# Side-chain swaps in a minibinder against an archaeal N-acetyltransferase

A phenylalanine on a β-strand marks this site on an N-acetyltransferase from Hadesarchaea archaeon, offering an aromatic surface among charged side chains and accessible backbone. The binder is a helical miniprotein of 73 residues. All structures and binding effects described here are computed, not measured.

Target sequence: MRVEKSREGNLQRYECWDTFTVAGFAVVRIDECVQILDINVRREWRGRGVGSGLLAAILDDFGDRRITAEVFEERLPWYERSGFRRVGEKGPLVVVEFSPSLTRKGASGNP

Starting binder: GLEEIKKLVESGEFITPEQAAEAIEMIKEFSVEELKELLKFIKKEVGKGGSPHKYRKQVAALITALRELLAAN

Backbone model:
């Protein structure tokens, strides 16, 4: 599987491909900080690392910036494993943030 | 009913604001047990990797309505 990237204006799209099928995709908005607008993995591809691969690609590109997302609380542990932390809430959604001054510093020297 | 809403949430790709509003009206007639079952199902679905971020607002509104109905008994 491979991750393909495309950019339109301040939106960047990531697609994880398996041969002829998009197994999942992600979309980020690039402003003063980076906002993850969407990470979507097709039902039959869930549990196979597609989402983690998409998030890793986002962090490779923007891990030197603040990254935010509004996510279901049930997905919080998944984001926390990648260095995001809970910073707020919006109803049943939680707001998570990746801060390079707190997280990337500790990952200095990782290939 | 209940199974219809479960299929809507499970699909994830096709939840419109109109579909969410219709579901919110339908659950007003649900029993407490049906409300509990649906809320549990939705939380399980959104906890799976790659849940539809695009439609999270519609799903969030449904969760909010379920919580309000359960709080009202």

At the outset, the binder's Val46 in helix 3 and Arg56, Val59 and Ile63 in helix 4 lie against target Phe72. Binder His53 meets target Leu37 and Asp38, while the end of helix 3 reaches target Glu74 and Arg75. Every swap is in the binder, and each mutant is compared with the template, the best design up to that point.

## Proline 52 to threonine, arginine 56 to lysine

Predicted binding strength for this mutant is far higher than for the starting template. In the loop before helix 4, Thr52 rests against target Asp38, which proline only grazes. Lys56 keeps arginine's contacts with target Phe72, Leu93 and the Glu70 backbone, but gives up the Glu70 salt bridge and the hydrogen bond to the Leu37 backbone. Binder Glu10 also loses its salt bridge to target Arg43. A better-seated loop may outweigh these losses, though neither swap is isolated. Both carry forward.

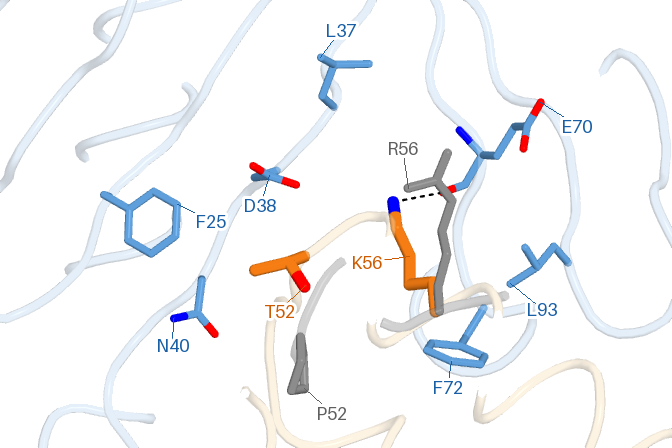
Arginine 56 to lysine and proline 52 to threonine, with old side chains gray, new ones orange, and target residues including Asp38, Glu70 and Phe72 blue. Here and below, any dashes link polar atoms that lie close in one sampled model; a bond that most other predictions lack is treated as absent in the text.

## Lysine 48 to serine, valine 59 to alanine

As a result of these swaps, predicted affinity decreases sharply. Ser48 removes a positive charge near target Arg43 and hydrogen-bonds to target Arg46, both seemingly helpful. Ala59 still touches target Phe72, but its smaller side chain may cover the ring less well. The template stands.

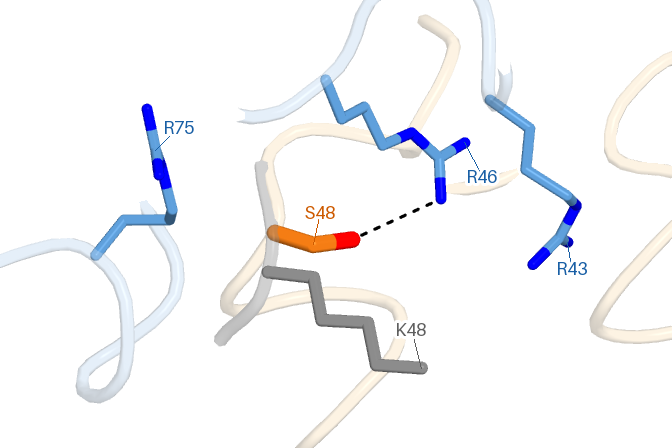
Lysine 48 to serine, with target Arg43, Arg46 and Arg75.

## Glutamate 13 to alanine, lysine 43 to glutamate, valine 46 to methionine, isoleucine 63 to valine

Owing to these swaps, the modelled complex weakens greatly. No reliable binding geometry emerges, so only the old contacts offer clues. In the template, Glu13 hydrogen-bonds to target Asn40, Lys43 lies against target Glu74, and Val46 and Ile63 touch target Phe72. Placing an acid beside that glutamate or reshaping the cover over the ring could each be costly.

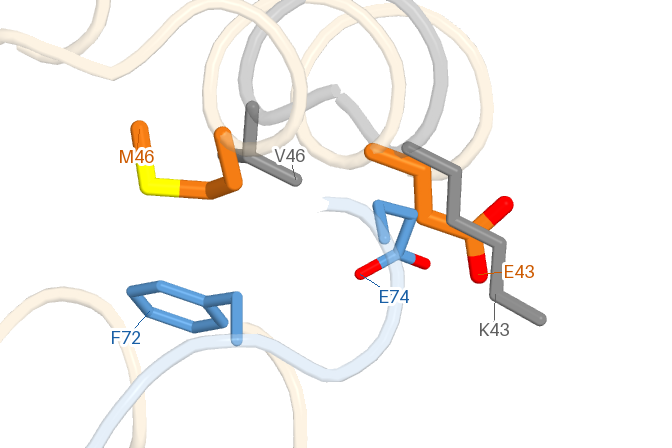
Valine 46 to methionine and lysine 43 to glutamate, with target Phe72 and Glu74.

## Lysine 48 to glutamine, isoleucine 63 to tryptophan

Next to the template, this mutant is predicted to bind far worse, and its placement on the target is uncertain. Glutamine removes the like charge near target Arg43, but tryptophan may be too bulky where Ile63 meets target Phe72 and Pro92.

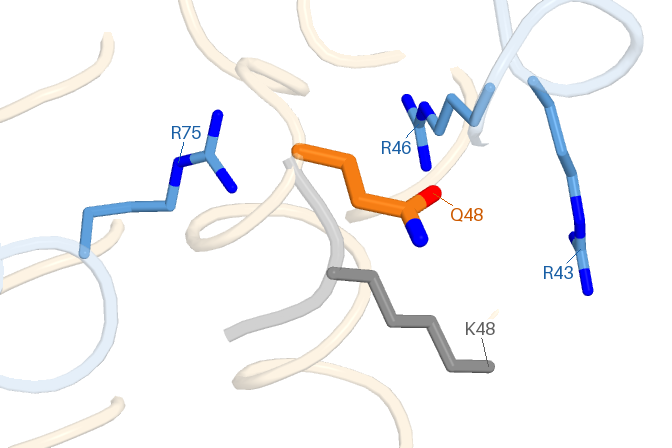
Lysine 48 to glutamine, with target Arg43, Arg46 and Arg75.

## Glycine 49 to isoleucine, serine 51 to asparagine, threonine 52 to serine, histidine 53 to glycine

In the calculations, these swaps appear to compromise binding severely. In the loop, Ile49 gains contact with target Arg46, and Asn51 keeps the backbone pairing with target Ile39. However, Ser52 scarcely reaches target Asp38, and Gly53 holds that aspartate only through its backbone, without histidine's side-chain hydrogen bond. A looser grip there is a plausible cause.

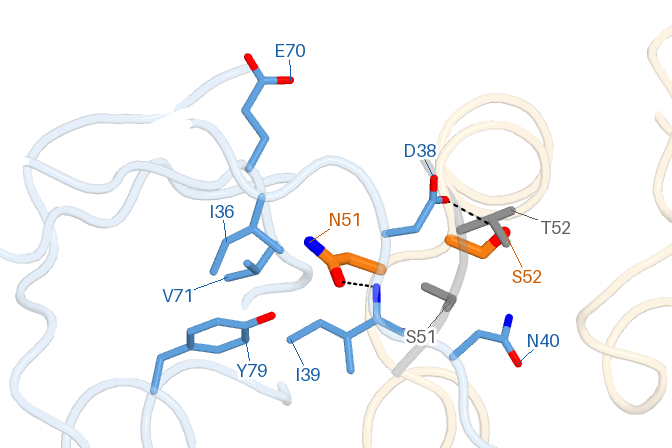
Serine 51 to asparagine and threonine 52 to serine, with target Asp38, Ile39 and Asn40.

## Histidine 53 to arginine

Computed binding strength for this mutant is higher than for the template. At the start of helix 4, histidine hydrogen-bonds to target Asp38. Arginine keeps the backbone bond, forms a salt bridge with the aspartate and lies along both it and target Leu37. Binder Lys56 also gains a hydrogen bond to that leucine's backbone. Charge pairing and added packing apparently outweigh the nearness of target Arg29, and Arg53 joins the template.

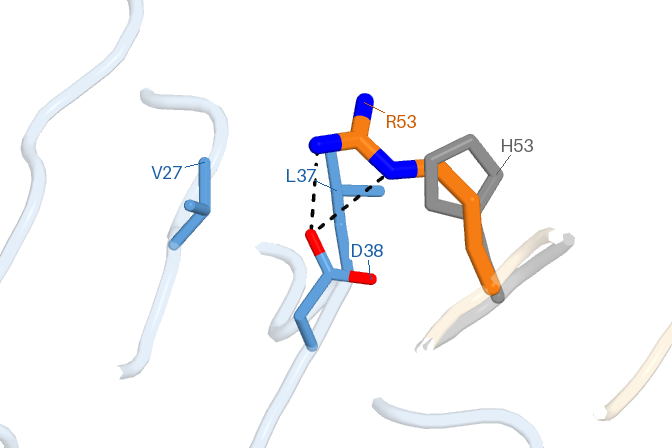
Histidine 53 to arginine, with target Val27, Leu37 and Asp38.

## Isoleucine 15 to threonine, glycine 47 to alanine, serine 51 to alanine, threonine 64 to serine

As a result of these swaps, predicted affinity increases. Ala47 adds contact with target Glu74 while keeping its backbone hydrogen bond to target Arg75. Nearby, binder Glu45 gains a salt bridge to target Arg46, and the Lys48 backbone also bonds to target Arg75. Ala51 preserves the pairing with target Ile39, and positions 15 and 64 make little or no contact. Alanine favors helices more than glycine does and may steady the end of helix 3, although its share cannot be separated. All four swaps carry forward.

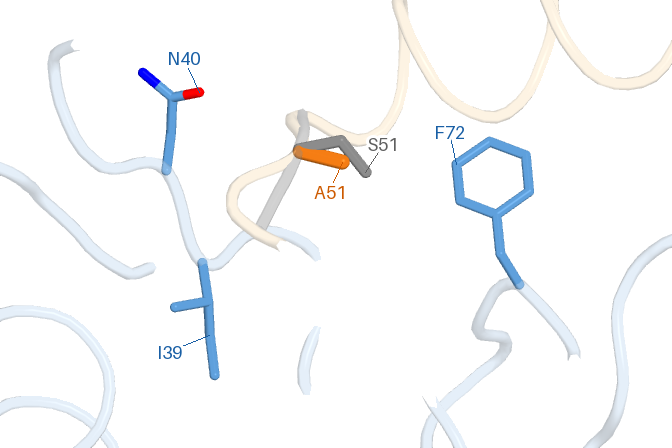
Serine 51 to alanine, with target Ile39, Asn40 and Phe72.

## Glutamate 22 to asparagine, methionine 26 to glutamine, lysine 54 to aspartate

Owing to these swaps, the complex is predicted to strengthen. Positions 22 and 26 in helix 2 and position 54 in helix 4 have no persistent contact with the target before or after, so contacts do not explain the gain. This mutant becomes the template.

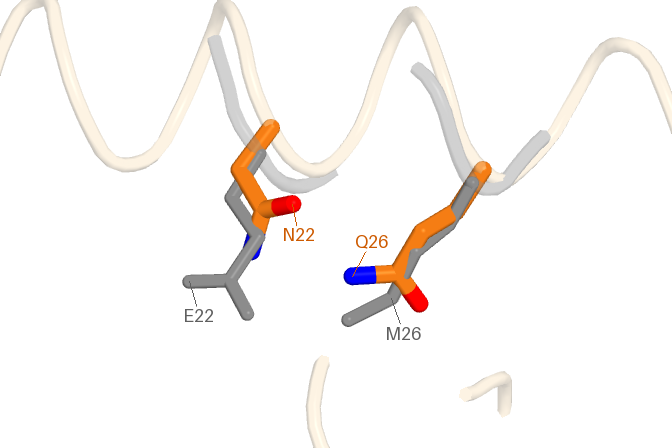
Glutamate 22 to asparagine and methionine 26 to glutamine, with no target residue close enough to draw.

## Lysine 43 to isoleucine, lysine 48 to arginine, glycine 49 to alanine, arginine 53 to asparagine

Next to the template, this mutant is expected to bind far worse. Ile43 still meets target Glu74, and Ala49 adds contact with target Arg46. Arg48, however, loses the backbone bond to target Arg75, and the short, neutral Asn53 retains only its backbone bond to target Asp38. The missing salt bridge and packing at position 53 probably contribute.

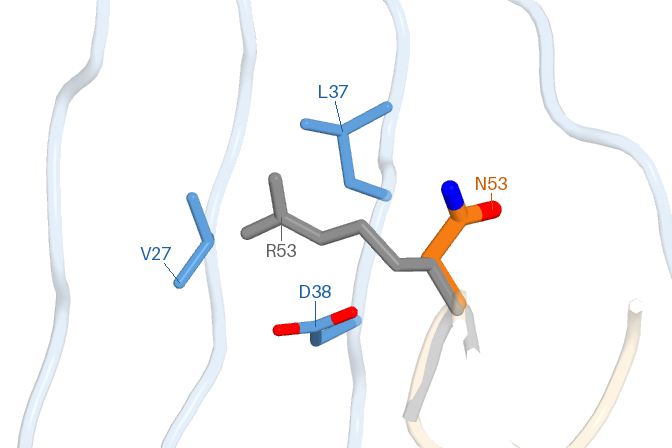
Arginine 53 to asparagine, with target Val27, Leu37 and Asp38.

## Glutamate 10 to alanine, glycine 49 to lysine, alanine 51 to proline, lysine 56 to leucine

As modelled, these swaps appear to compromise binding badly. Leu56 touches target Phe72 and Leu93 but cannot make lysine's hydrogen bonds to the target backbone. Lys49 brings a positive charge near target Arg46, and the links made by binder Glu45 and Lys48 disappear. Pro51 keeps the pairing with target Ile39 and adds contact with target Phe72, apparently too little to compensate. Position 10 stays peripheral.

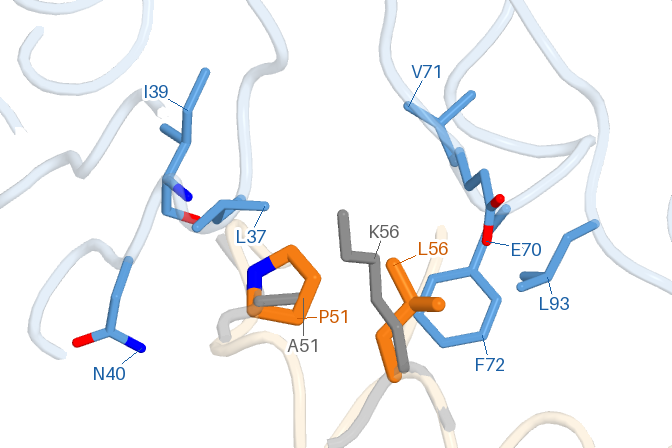
Lysine 56 to leucine and alanine 51 to proline, with target Leu37, Ile39, Glu70 and Phe72.

## Glutamate 45 to methionine, threonine 52 to asparagine, arginine 53 to glutamine

Predicted binding strength for this mutant is far lower than for the template. Met45 forfeits the salt bridge to target Arg46, and Gln53 the one to target Asp38, although it still touches target Leu37. Asn52 only brushes target Asn40, on which the template's threonine rests, and binder Ala51 loses its backbone pairing. The losses are too widespread to assign to one swap.

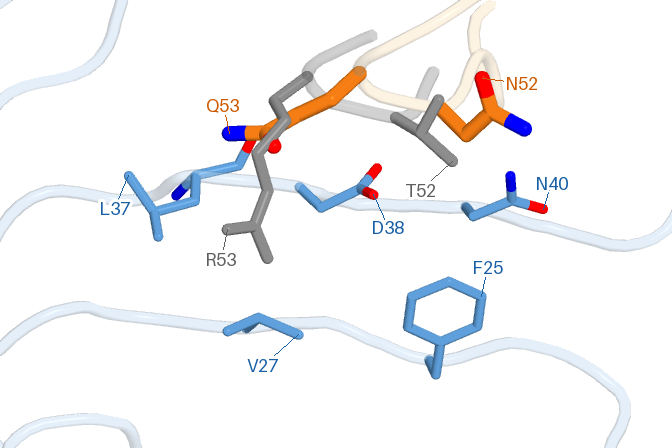
Arginine 53 to glutamine and threonine 52 to asparagine, with target Leu37, Asp38 and Asn40.

## Arginine 53 to tyrosine

As a result of this single swap, computed affinity decreases steeply. Tyrosine keeps the contact with target Leu37 and the backbone bond to target Asp38, but neither pairs with the aspartate's charge nor lies against it. The links from binder Glu45 and Lys48 to target Arg46 and Arg75 also vanish, suggesting that arginine helps seat the binder beyond its own neighborhood.

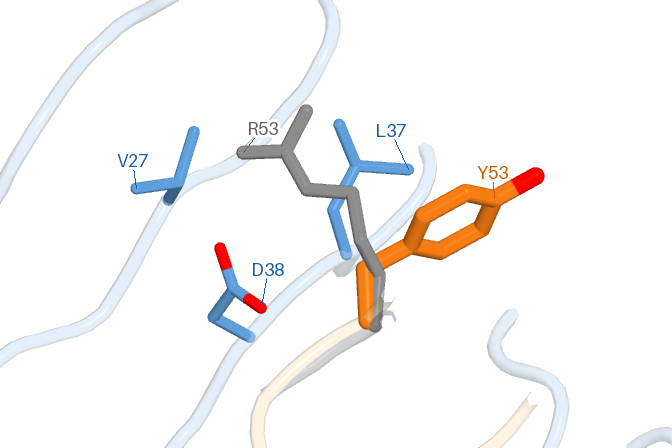
Arginine 53 to tyrosine, with target Val27, Leu37 and Asp38.

## Alanine 47 to glycine, threonine 52 to serine, arginine 53 to glutamate, valine 59 to methionine

Owing to these swaps, the predicted complex weakens greatly. Glu53 replaces the salt bridge to target Asp38 with a likely repulsion. The smaller Gly47 and Ser52 make only glancing contact with target Glu74 and Asn40, respectively. Met59 stays on target Phe72, but binder Tyr55 leaves the ring, and the Glu45 salt bridge and Ala51 backbone pairing are lost.

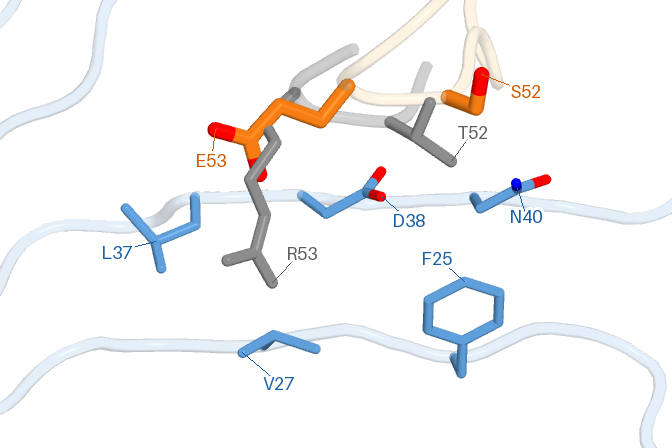
Arginine 53 to glutamate and threonine 52 to serine, with target Leu37, Asp38 and Asn40.

## Alanine 47 to glycine, alanine 51 to aspartate, threonine 52 to serine

Next to the template, this mutant is predicted to bind worse. Asp51 forms a salt bridge with target Arg46, but binder Glu45 loses its own, so one pair merely replaces another. Gly47 and Ser52 again give up packing. Binder Gly50 gains a backbone bond to target Val41, while Lys48 and Lys56 lose their bonds to target Arg75 and Leu37. The new loop contacts seem not to repay these losses.

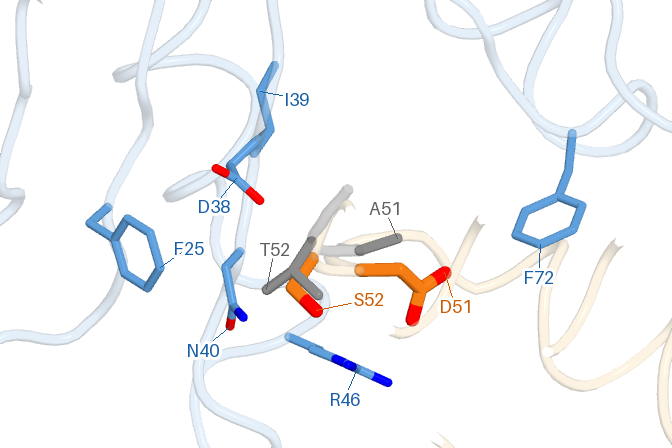
Alanine 51 to aspartate and threonine 52 to serine, with target Ile39, Asn40 and Arg46.

## Alanine 51 to arginine, arginine 53 to alanine, lysine 56 to histidine, serine 64 to alanine

By computation, these swaps appear to compromise binding severely. The mutant cannot be placed with confidence, so its contacts are unknown. Alanine cannot supply the salt bridge to target Asp38, and histidine may not reach the target backbone groups that Lys56 engages.

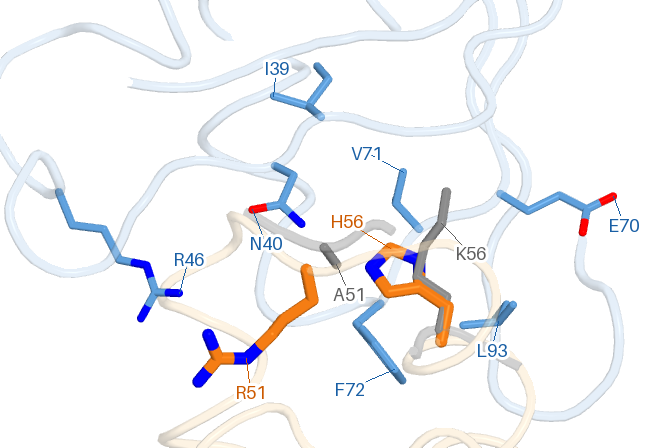
Lysine 56 to histidine and alanine 51 to arginine, with target Ile39, Arg46, Glu70 and Phe72.

## Serine 11 to asparagine, glycine 49 to alanine, arginine 53 to lysine

Modelled binding strength for this mutant is lower than for the template. Asn11 in helix 1 gains a hydrogen bond to target Arg43, and Ala49 touches target Arg46, which loses its salt bridge to binder Glu45. Lys53 keeps the positive charge yet makes only the backbone bond to target Asp38. This suggests that arginine's reach and broad guanidinium group matter as well as its charge, though the other swaps may contribute.

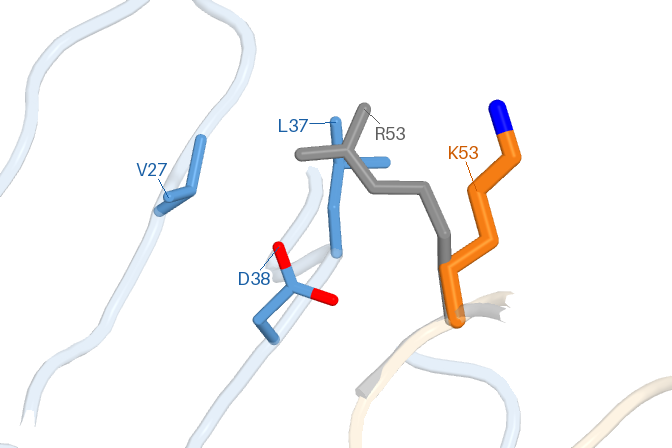
Arginine 53 to lysine, with target Val27, Leu37 and Asp38.

## Lysine 56 to leucine

As a result of this swap alone, predicted affinity decreases. Leucine preserves the contact with target Phe72 but has no side-chain donor for the backbone of target Leu37 and Glu70. Lysine appears to do two jobs, covering the ring with its hydrocarbon stem and bonding to carbonyls with its tip. The template stands.

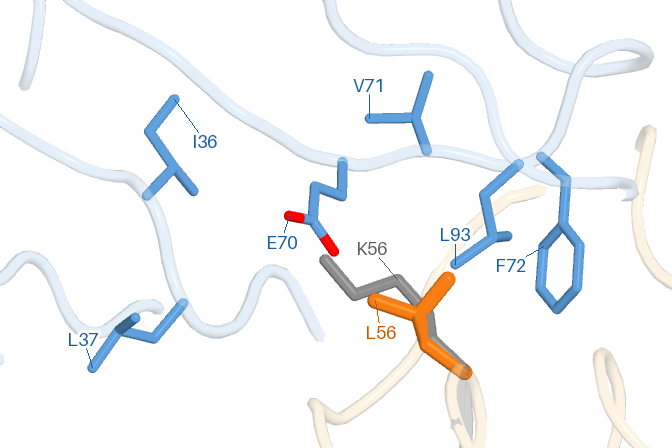
Lysine 56 to leucine, with target Leu37, Glu70, Phe72 and Leu93.

## The resulting design

The best design overall is the template completed by the swaps at positions 22, 26 and 54, and it is predicted to bind far better than the start, through a confidently modelled interface. Its new residues are Thr15, Asn22, Gln26, Ala47, Ala51, Thr52, Arg53, Asp54, Lys56 and Ser64.

Final binder: GLEEIKKLVESGEFTTPEQAANAIEQIKEFSVEELKELLKFIKKEVAKGGATRDYKKQVAALISALRELLAAN

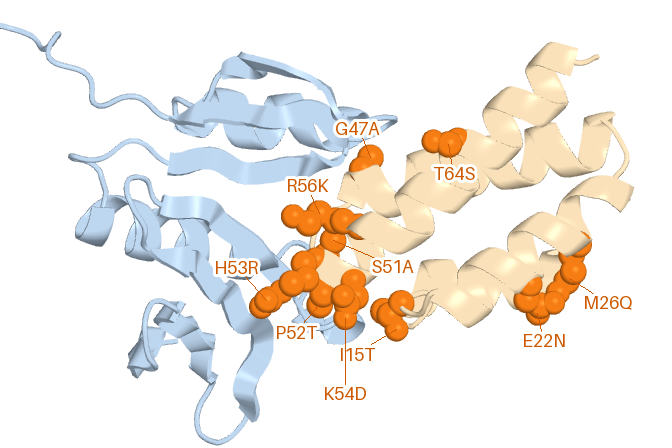
The whole final complex, with the target pale blue, the binder pale orange and side chains that differ from the start as orange spheres.

## What the target wants from a binder

The predictions most clearly favor arginine at binder position 53, paired with target Asp38 and lying along target Leu37. At position 56 they favor lysine, which combines contact with target Phe72 and hydrogen bonds to the target backbone. Single swaps support both preferences.

Combined swaps give less certain guidance. They favor keeping the binder's branched Val46, Val59 and Ile63 around target Phe72, alanine at 47 against target Glu74, threonine at 52 against target Asn40, and glutamate at 45 opposite target Arg46. Backbone bonds from binder positions 47 and 48 to target Arg75, and from 51 to target Ile39, complete the interface.

The predictions disfavor replacing Arg53, particularly with a neutral or acidic residue, and making position 56 purely hydrophobic. More tentatively, they argue against resizing the side chains around target Phe72, trimming positions 47 and 52, or gaining peripheral contacts at the expense of these central ones.